Target, a thioredoxin-dependent peroxiredoxin from Sandaracinus amylolyticus: MLEIGQQAPAFSGRDQNGQDVRSEDLLAKGPVVLYFYPKDFTPGCTREACMFRDAFEDLQGHGATIVGVSADSGESHKRFAERYQLPFSLLSDPDRKLARDYAIVRPLGLGARRVTFVIGRDGKIRGVFHHEISMSRHVTDVKDLLTRMQGDTSATAAR

Starting design, an 80-residue minibinder: PPPFPDMSPEEKRDYLRDMLNMMREREPEFSPEKRAVFREMEELLREFEELIREGEVDPDIVMEFLQLFFEFLRVFLALQ

Computed backbone of the complex, before any changes:
Amino acid sequence: MLEIGQQAPAFSGRDQNGQDVRSEDLLAKGPVVLYFYPKDFTPGCTREACMFRDAFEDLQGHGATIVGVSADSGESHKRFAERYQLPFSLLSDPDRKLARDYAIVRPLGLGARRVTFVIGRDGKIRGVFHHEISMSRHVTDVKDLLTRMQGDTSATAAR
Amino acid sequence: PPPFPDMSPEEKRDYLRDMLNMMREREPEFSPEKRAVFREMEELLREFEELIREGEVDPDIVMEFLQLFFEFLRVFLALQ
């Protein structure tokens, strides 16, 4: 897996609604939460996506954009997002190129790890959260990190 | 051999932990490929142990964990 402090690989594509997604454009607005999940409609992936959905406005309050990535087609992503009311972009990675760029592919053809990255506006990785079965920790770890990134101005200590 | 059905999540955890402990006794003999898969199994079990410790055990998530764990076990056993 890529490590904190490394430059995040650039990514681009069209999301499930035909919108262009470019990492450069997103990072100009704020941090990016890029999460990799194995497959649409599975229980774990559905739970993770719904938890990010339920946290969506809070994460936006930190200036963050959420992008999900899986090997599923854009058509599958469209059905997935409509079924579960997902308000964020899903990118299709059918050949797992993006998963390899982020070094989250398992050895011996065992698929991709379930990992969430937080990328800062400077394009550097600020968080790497690997949880295969604790879906809620993907969201709570992201929230905690984003709070620390804003709180590092010592606003709490200045009181 | 898997002790299914009707085990609690805690009983499944203990059974799998004991299985990995027995397999670990042979770790000096593992090929690099077997060792890599074994480490993935150990990481999965550690997460499962934490999930149980936290007390929020969703049956669908447990089933998904078991499917992944036994996929890794199948690959481990097939390796030379």
């Amino acid at each position: 897996m890529l490590e904190i402090g490394q430059q995040a690989p650039a990514f681009s594509g069209r999301d499930q609604n035909g919108q262009d997604v470019r990492s450069e454009d997103l990072l100009a607005k704020g941090p990016v939460v890029l999460y990799f999940y194995p497959k649409d409609f599975t229980p774990g992936c559905t739970r993770e996506a719904c938890m990010f959905r339920d946290a969506f406005e809070d994460l936006q309050g930190h200036g963050a954009t959420i992008v999900g990535v899986s090997a599923d087609s854009g058509e599958s992503h469209k059905r997935f997002a409509e079924r579960y009311q997902l308000p964020f972009s899903l990118l299709s990675d059918p050949d797992r190129k993006l998963a390899r760029d982020y070094a989250i592919v398992r050895p011996l053809g065992l698929g991709a790890r379930r990992v969430t990255f937080v990328i800062g506006r400077d394009g550097k990785i600020r968080g790497v959260f690997h949880h295969e079965i604790s879906m809620s920790r993907h969201v709570t770890d992201v929230k905690d990190l984003l709070t620390r990134m804003q709180g590092d101005t010592s606003a709490t200590a200045a009181r | 051999p898997p002790p299914f059905p009707d085990m609690s999540p805690e009983e499944k955890r203990d059974y799998l932990r004991d299985m990995l402990n027995m397999m670990r006794e042979r770790e000096p003999e593992f090929s690099p490929e077997k060792r890599a898969v074994f480490r993935e199994m150990e990481e999965l079990l550690r997460e499962f142990e934490e999930l149980i410790r936290e007390g929020e055990v969703d049956p669908d998530i447990v089933m998904e964990f078991l499917q992944l764990f036994f996929e890794f076990l199948r690959v481990f056993l097939a390796l030379q």

The site consisted mostly of target loops. One stretch ran from R106 to R113 and displayed the nonpolar P107, L108 and L110. Another ran from the strand residue H130 through H131, E132, I133 and S134 to a helix carrying M135 and R137. A further patch lay around the target's T42, P43, G44 and R47. The starting binder met this surface mainly with its second and third helices.

All structures and binding outcomes here came from computational prediction, and none was measured. Each mutant was made from the best design so far, called the baseline, and compared with it. Changes always refer to binder residues.

## Mutant 1: E33D

The binder's E33, in helix 2, rested against the target's L108. E33D seemed to leave predicted affinity intact. The aspartate still reached L108, suggesting that this contact did not need the extra length of glutamate. The starting design remained the baseline.

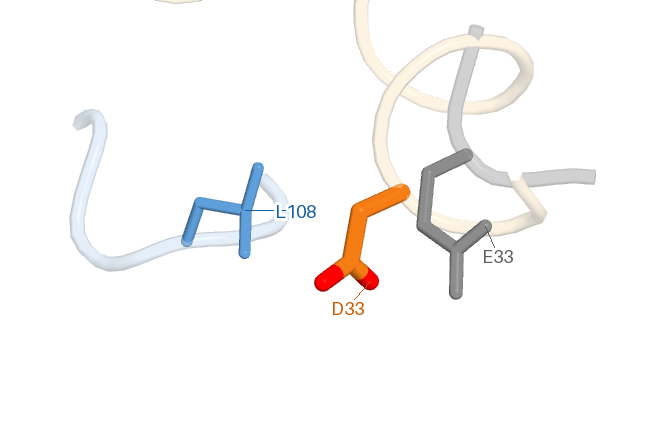
E33D beside the target's L108, with the old side chain in gray, the new one in orange and target residues in blue. Here and below, any dashes link polar atoms that lie close in one sampled model; the text counts only contacts that most of the models share.

## Mutant 2: F48Y

F48, in helix 2, only grazed the target's I133. Between the baseline and F48Y, neither emerged as the better predicted binder. The tyrosine packed more fully against I133, but the closer contact brought no evident benefit. There appeared to be room for a hydroxyl on this ring, and the change was not kept.

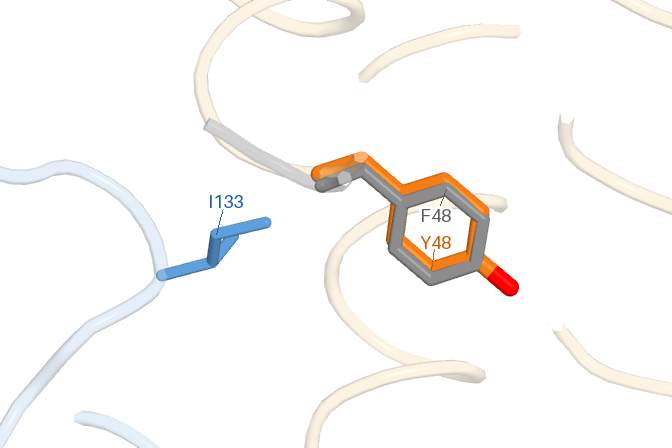
F48Y next to the target's I133.

## Mutant 3: P2F

P2 lay in the binder's N-terminal loop and had no lasting contact with the target. Given P2F, the binder was expected to bind no differently. The phenylalanine found no partner either, so its large nonpolar surface probably had nothing to contribute. The baseline stood.

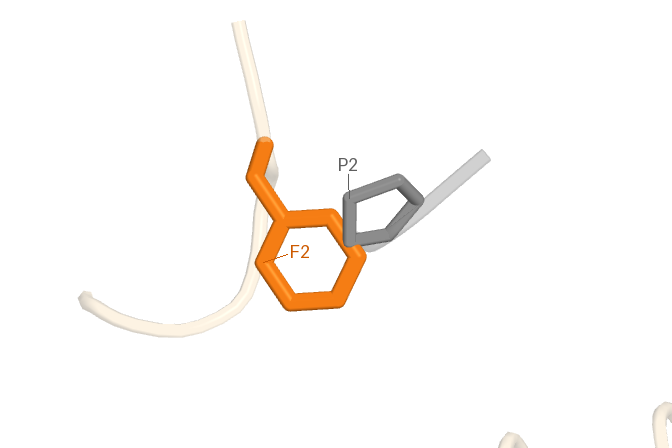
P2F, with the old binder laid onto the new pose and no target residue near enough to be drawn.

## Mutant 4: E71Q

E71, in helix 3, brushed the target's L110. The modelled affinity of E71Q was about the same as the baseline's. Glutamine settled against L110, but leucine offers no partner for either a charge or an amide, which may be why the exchange mattered little. E71 was retained.

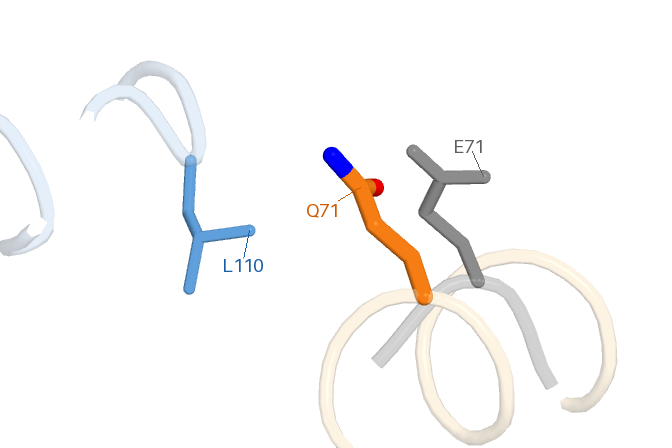
E71Q near the target's L110.

## Mutant 5: E50P

E50, in helix 2, formed a salt bridge with the target's R137. The prediction for E50P was essentially unaltered binding. Proline made no stable contact with the target, so the bridge looked dispensable, perhaps because the binder's E54 also paired with R137 in the baseline. Proline usually strains a helix, yet no penalty showed here. The change was left behind.

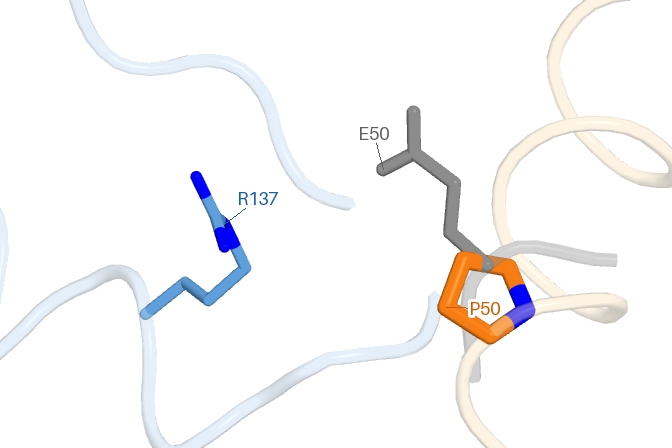
E50P and the target's R137.

## Mutant 6: D60G

D60, near the start of helix 3, lay against the target's P43. With D60G, predicted affinity rose far above the baseline's, and this mutant became the new baseline.

The glycine itself made only glancing contact with the target's R47, but the interface shifted elsewhere. The binder's E47 gained a hydrogen bond to the backbone of the target's S134, its L51 packed against S134, and its E56 formed a salt bridge with R137. In exchange, the binder's E40 and D58 lost their salt bridges to the target's R106 and R47, respectively, and its E64 lost a hydrogen bond to T42. Removing the aspartate may have let the binder settle more closely on the target's segment from S134 to R137.

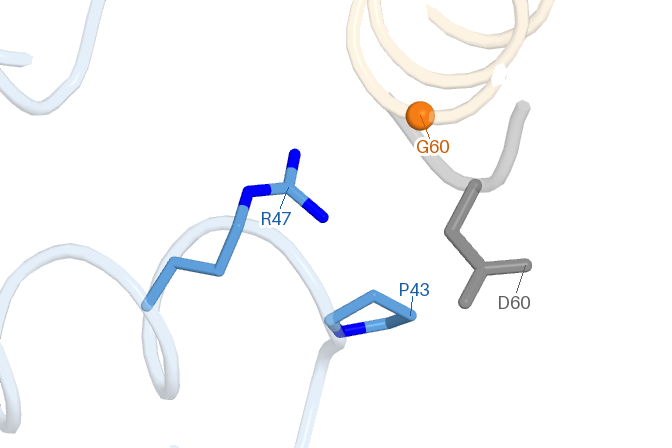
D60G with the target's P43 and R47.

## Mutant 7: L44E

The binder's L44, in helix 2, packed against the target's E132. L44E appeared to cut predicted affinity sharply and was discarded. The mutant could not be placed on the target with confidence, so its contacts could not be read. A likely cause was the arrival of a negative charge beside the acidic E132, along with the loss of leucine's nonpolar packing.

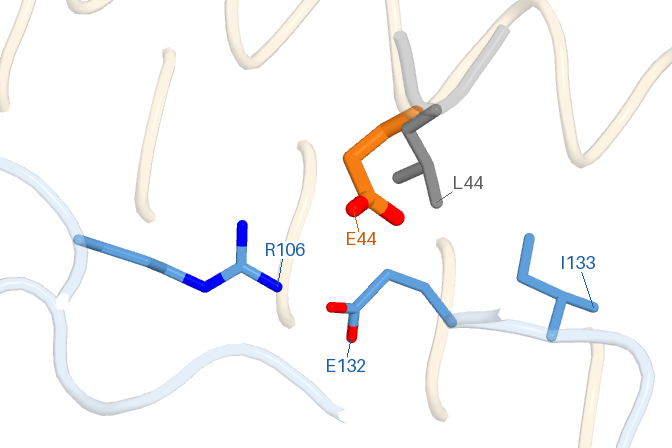
L44E with the target's R106, E132 and I133.

## Mutant 8: L79Y

L79, in the binder's C-terminal loop, leaned on the target's L108. Of the baseline and L79Y, the better predicted binder was the mutant, which took over as baseline.

Tyrosine kept the contact with L108. Around it, the binder's V75 now reached L108 and its V37 packed against P107 and L110, while its E40 stopped packing against R106. The broad aromatic ring probably helped the binder close around this nonpolar target loop.

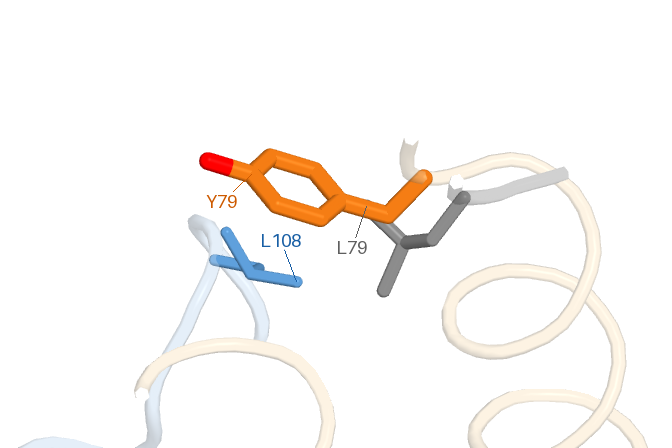
L79Y against the target's L108.

## Mutant 9: V37F

V37, in helix 2, touched the target's P107, L108 and L110. Given V37F, the binder was predicted to bind worse, so valine stayed.

Phenylalanine touched the same residues, but helix 3 lost contacts: the binder's E71 and F72 came off L110, and its V75 came off L108. A restored salt bridge between the binder's E40 and the target's R106 did not compensate. The ring was probably too bulky and held the loop away from helix 3.

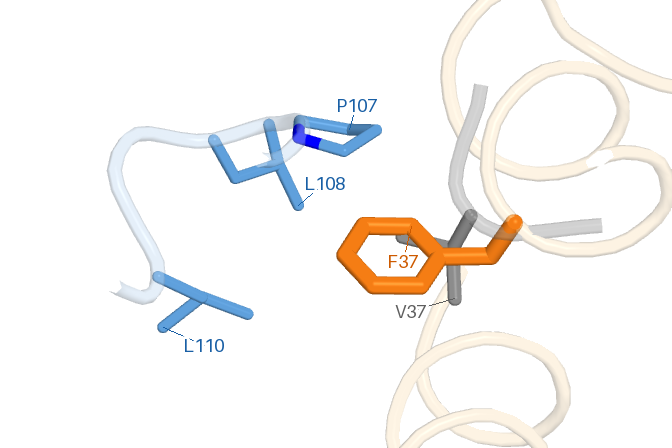
V37F among the target's P107, L108 and L110.

## Mutant 10: G60L

In the current baseline, G60 in helix 3 had no persistent contact with the target. The computed affinity of G60L was much the same as the baseline's. Leucine packed against the target's P43 and R47, and the binder's M63 also reached P43, without any evident reward. Since a sizeable side chain did as well as none, the earlier gain probably came from losing aspartate rather than from anything particular to glycine. G60 was retained.

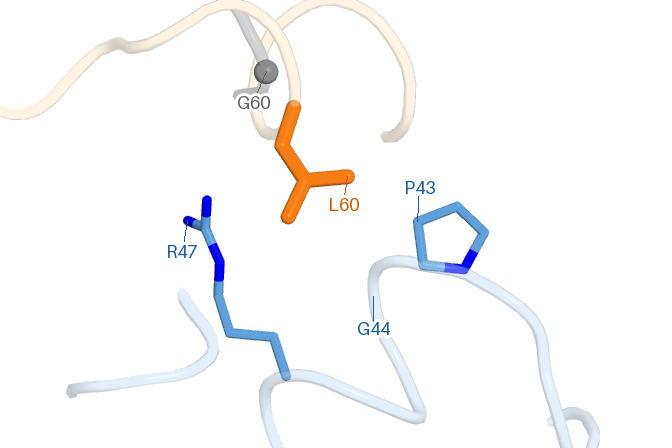
G60L beside the target's P43, G44 and R47.

## Mutant 11: F72M

F72, in helix 3, lay against the target's R106 and L110. For F72M, the prediction was little change in binding. Methionine held on to L110 but no longer packed against R106. A flexible nonpolar side chain apparently served as well as an aromatic one here. The baseline kept F72.

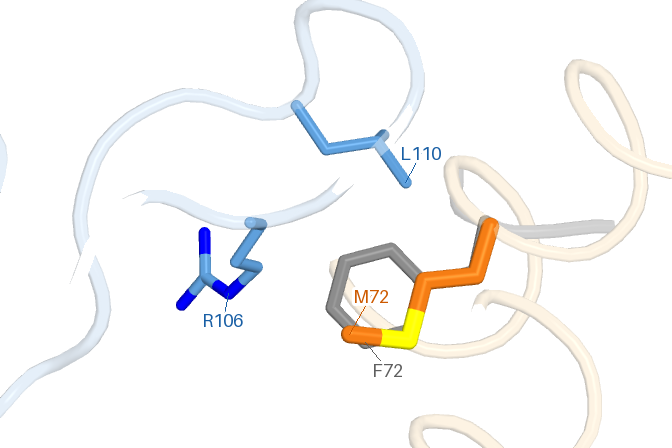
F72M with the target's R106 and L110.

## Mutant 12: E64D

E64, in helix 3, made a hydrogen bond to the backbone of the target's G44. The predicted affinity of E64D stayed level with the baseline's. The shorter acid gave up that bond and formed a salt bridge with the target's R47, so one polar interaction may simply have replaced another. The change was not carried forward.

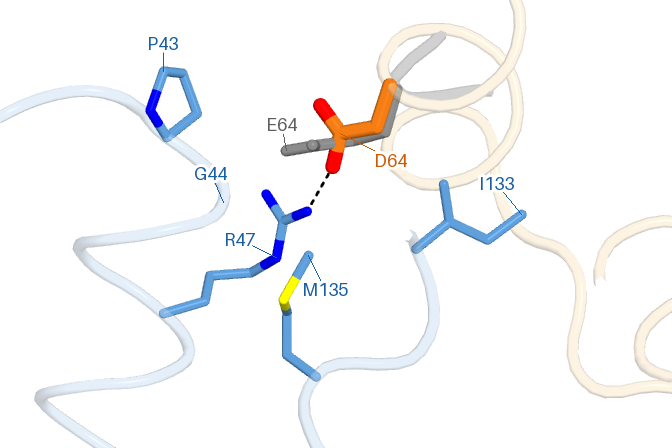
E64D with the target's P43, G44, R47, I133 and M135.

## Mutant 13: E43L

The binder's E43, in helix 2, made only marginal contact with the target's H130. E43L seemed to leave modelled affinity where it was. Leucine found no steady partner, although the binder's L51 picked up a contact with the target's R137. Position 43 was probably too peripheral for its chemistry to count, and the baseline was unchanged.

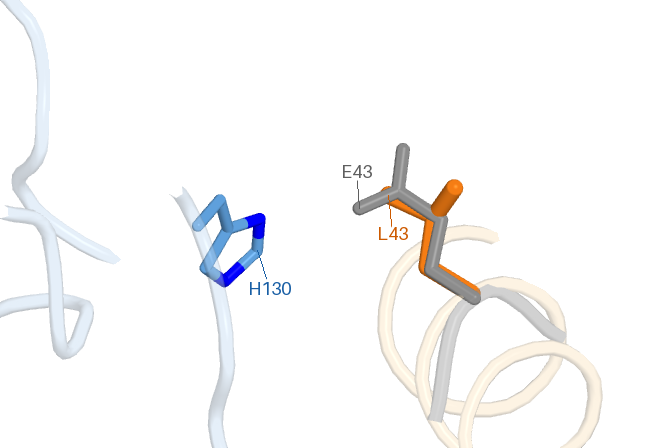
E43L near the target's H130.

## Mutant 14: A36T

A36, in helix 2, sat against the target's P107. Between the baseline and A36T, the better predicted binder was the baseline, which was retained.

Threonine still touched P107, but the binder's V37 and E40 both lost their packing against it, and E40 regained its salt bridge with R106. The larger, branched side chain probably pushed the proline away from its other partners. Threonine is also less suited to a helix than alanine.

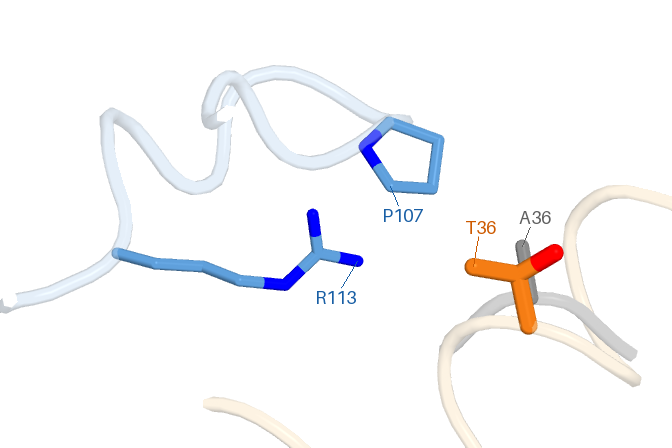
A36T with the target's P107 and R113.

## Mutant 15: F65Y

F65, in helix 3, packed against the target's I133. With F65Y, the binder was expected to bind far worse, and the change was dropped.

Tyrosine still met I133, and the binder's E64 recovered its hydrogen bond to T42. However, the binder's L51 lost contact with S134, its L68 lost contact with E132, and its E56 no longer paired with R137. The added hydroxyl probably did not fit a snug, nonpolar space and disturbed the seating of the whole segment. The same substitution had been tolerated at position 48, which also bordered I133.

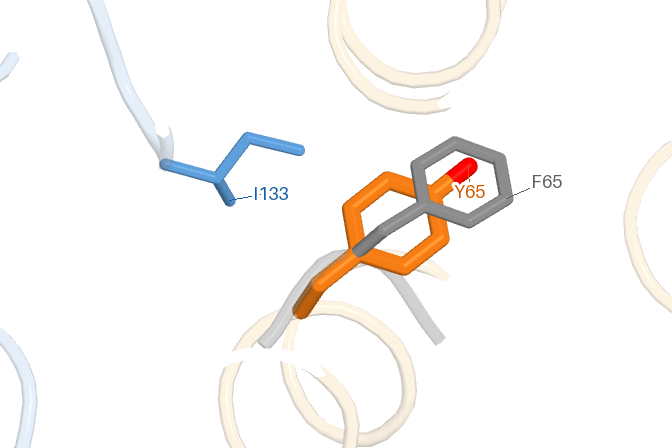
F65Y against the target's I133.

## Mutant 16: E71A

By this stage, E71 in helix 3 was packing against the target's L110. The predicted affinity of E71A was about equal to the baseline's. Alanine scarcely reached L110. Together with the earlier glutamine result, this suggested that neither charge nor length mattered much at this position. E71 stayed.

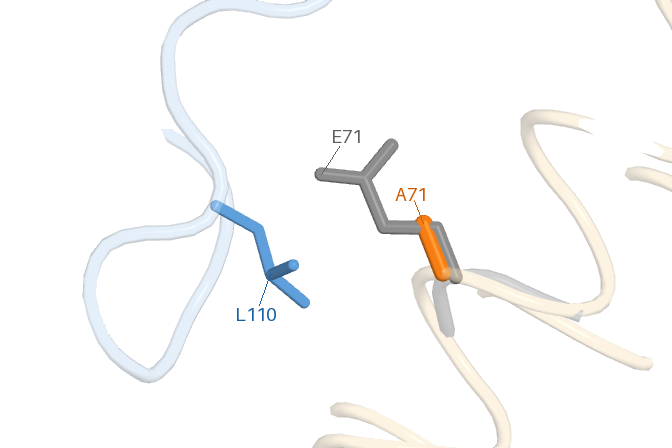
E71A beside the target's L110.

## Mutant 17: E47N

The binder's E47, in helix 2, lay along the target's H131, E132 and I133 and made hydrogen bonds to the backbone of E132, I133 and S134. The prediction for E47N was severely impaired binding, so glutamate was kept.

Asparagine still packed against E132 and I133, but of the backbone bonds it preserved only that to E132. The binder's L51, E56 and L68 lost their contacts with S134, R137 and E132, respectively. Renewed contacts from the binder's E40 to R106 and from its E64 to T42 did not make up the difference. A carboxylate can accept hydrogen bonds from consecutive backbone NH groups, and the shorter, neutral amide probably lacked both the reach and the charge to do so.

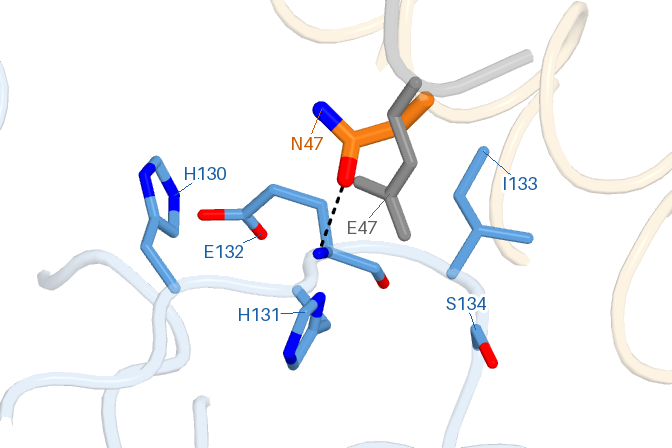
E47N along the target's H130, H131, E132, I133 and S134.

## Mutant 18: E47L

This change put a nonpolar side chain in place of the same E47, which bonded to the target's backbone from E132 to S134. The computed affinity of E47L sank far below the baseline's. Leucine retained only packing against E132 and could make no side-chain hydrogen bonds. The result supported the reading that this loop needed a well-placed polar anchor, and E47 again stayed.

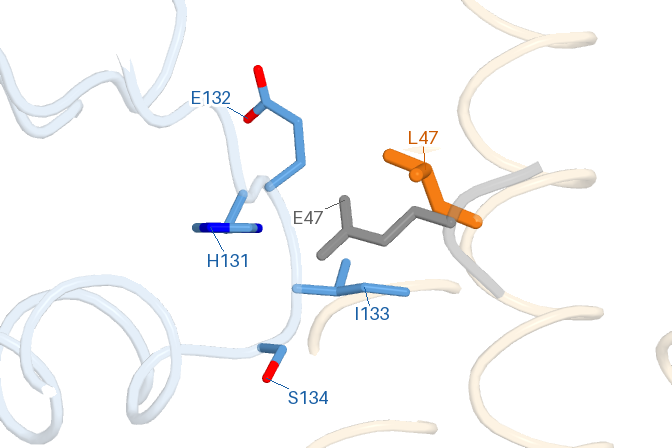
E47L with the target's H131, E132, I133 and S134.

## Mutant 19: F65I

Here the helix 3 residue F65, which rested on the target's I133, gave way to a smaller, branched side chain. F65I appeared to diminish predicted affinity greatly and was not adopted.

Isoleucine still touched I133, but the binder's F48 lost that contact, its L44 moved from E132 to I133, and its E47 lost the bond to the S134 backbone. The binder's E40 again packed and paired with R106. As both tyrosine and isoleucine fared badly, the position seemed to need phenylalanine's particular size and flat, nonpolar shape.

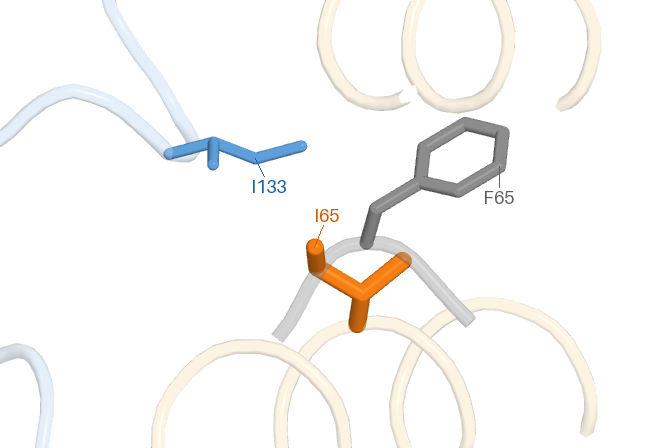
F65I next to the target's I133.

## The final design

The best design overall carried D60G+L79Y: PPPFPDMSPEEKRDYLRDMLNMMREREPEFSPEKRAVFREMEELLREFEELIREGEVDPGIVMEFLQLFFEFLRVFLAYQ

It was predicted to bind far better than the starting design, and its interface was modelled with confidence.

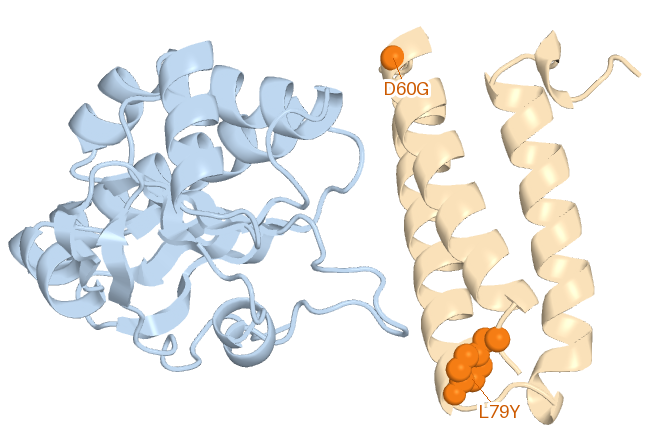
The whole final complex, with the target in pale blue, the binder in pale orange and the side chains that differ from the start as orange spheres.

## What the target wants

The predictions favored, above all, a close fit to the target's loop from H131 to S134. That meant glutamate at binder position 47 to bond with the backbone, phenylalanine at 65 against I133, and leucine at 44 against E132. Asparagine or leucine at 47, tyrosine or isoleucine at 65, and an acid at 44 each carried a large predicted cost.

At the target's P107, L108 and L110, the predictions favored small nonpolar residues in helix 2, with alanine at binder position 36 and valine at 37, and disfavored the added bulk tried at either. Tyrosine was preferred to leucine at 79. At position 60, they favored avoiding aspartate, with glycine and leucine serving about equally.

Binder positions 2, 33, 43, 48, 50, 64, 71 and 72 tolerated the changes tried. Extra contacts alone were a poor guide: the salt bridge from the binder's E40 to the target's R106 disappeared with the largest predicted gain and returned in several mutants predicted to bind more weakly. The predictions favored preserving the backbone hydrogen bonds and the snug packing on both target loops over adding salt bridges around them.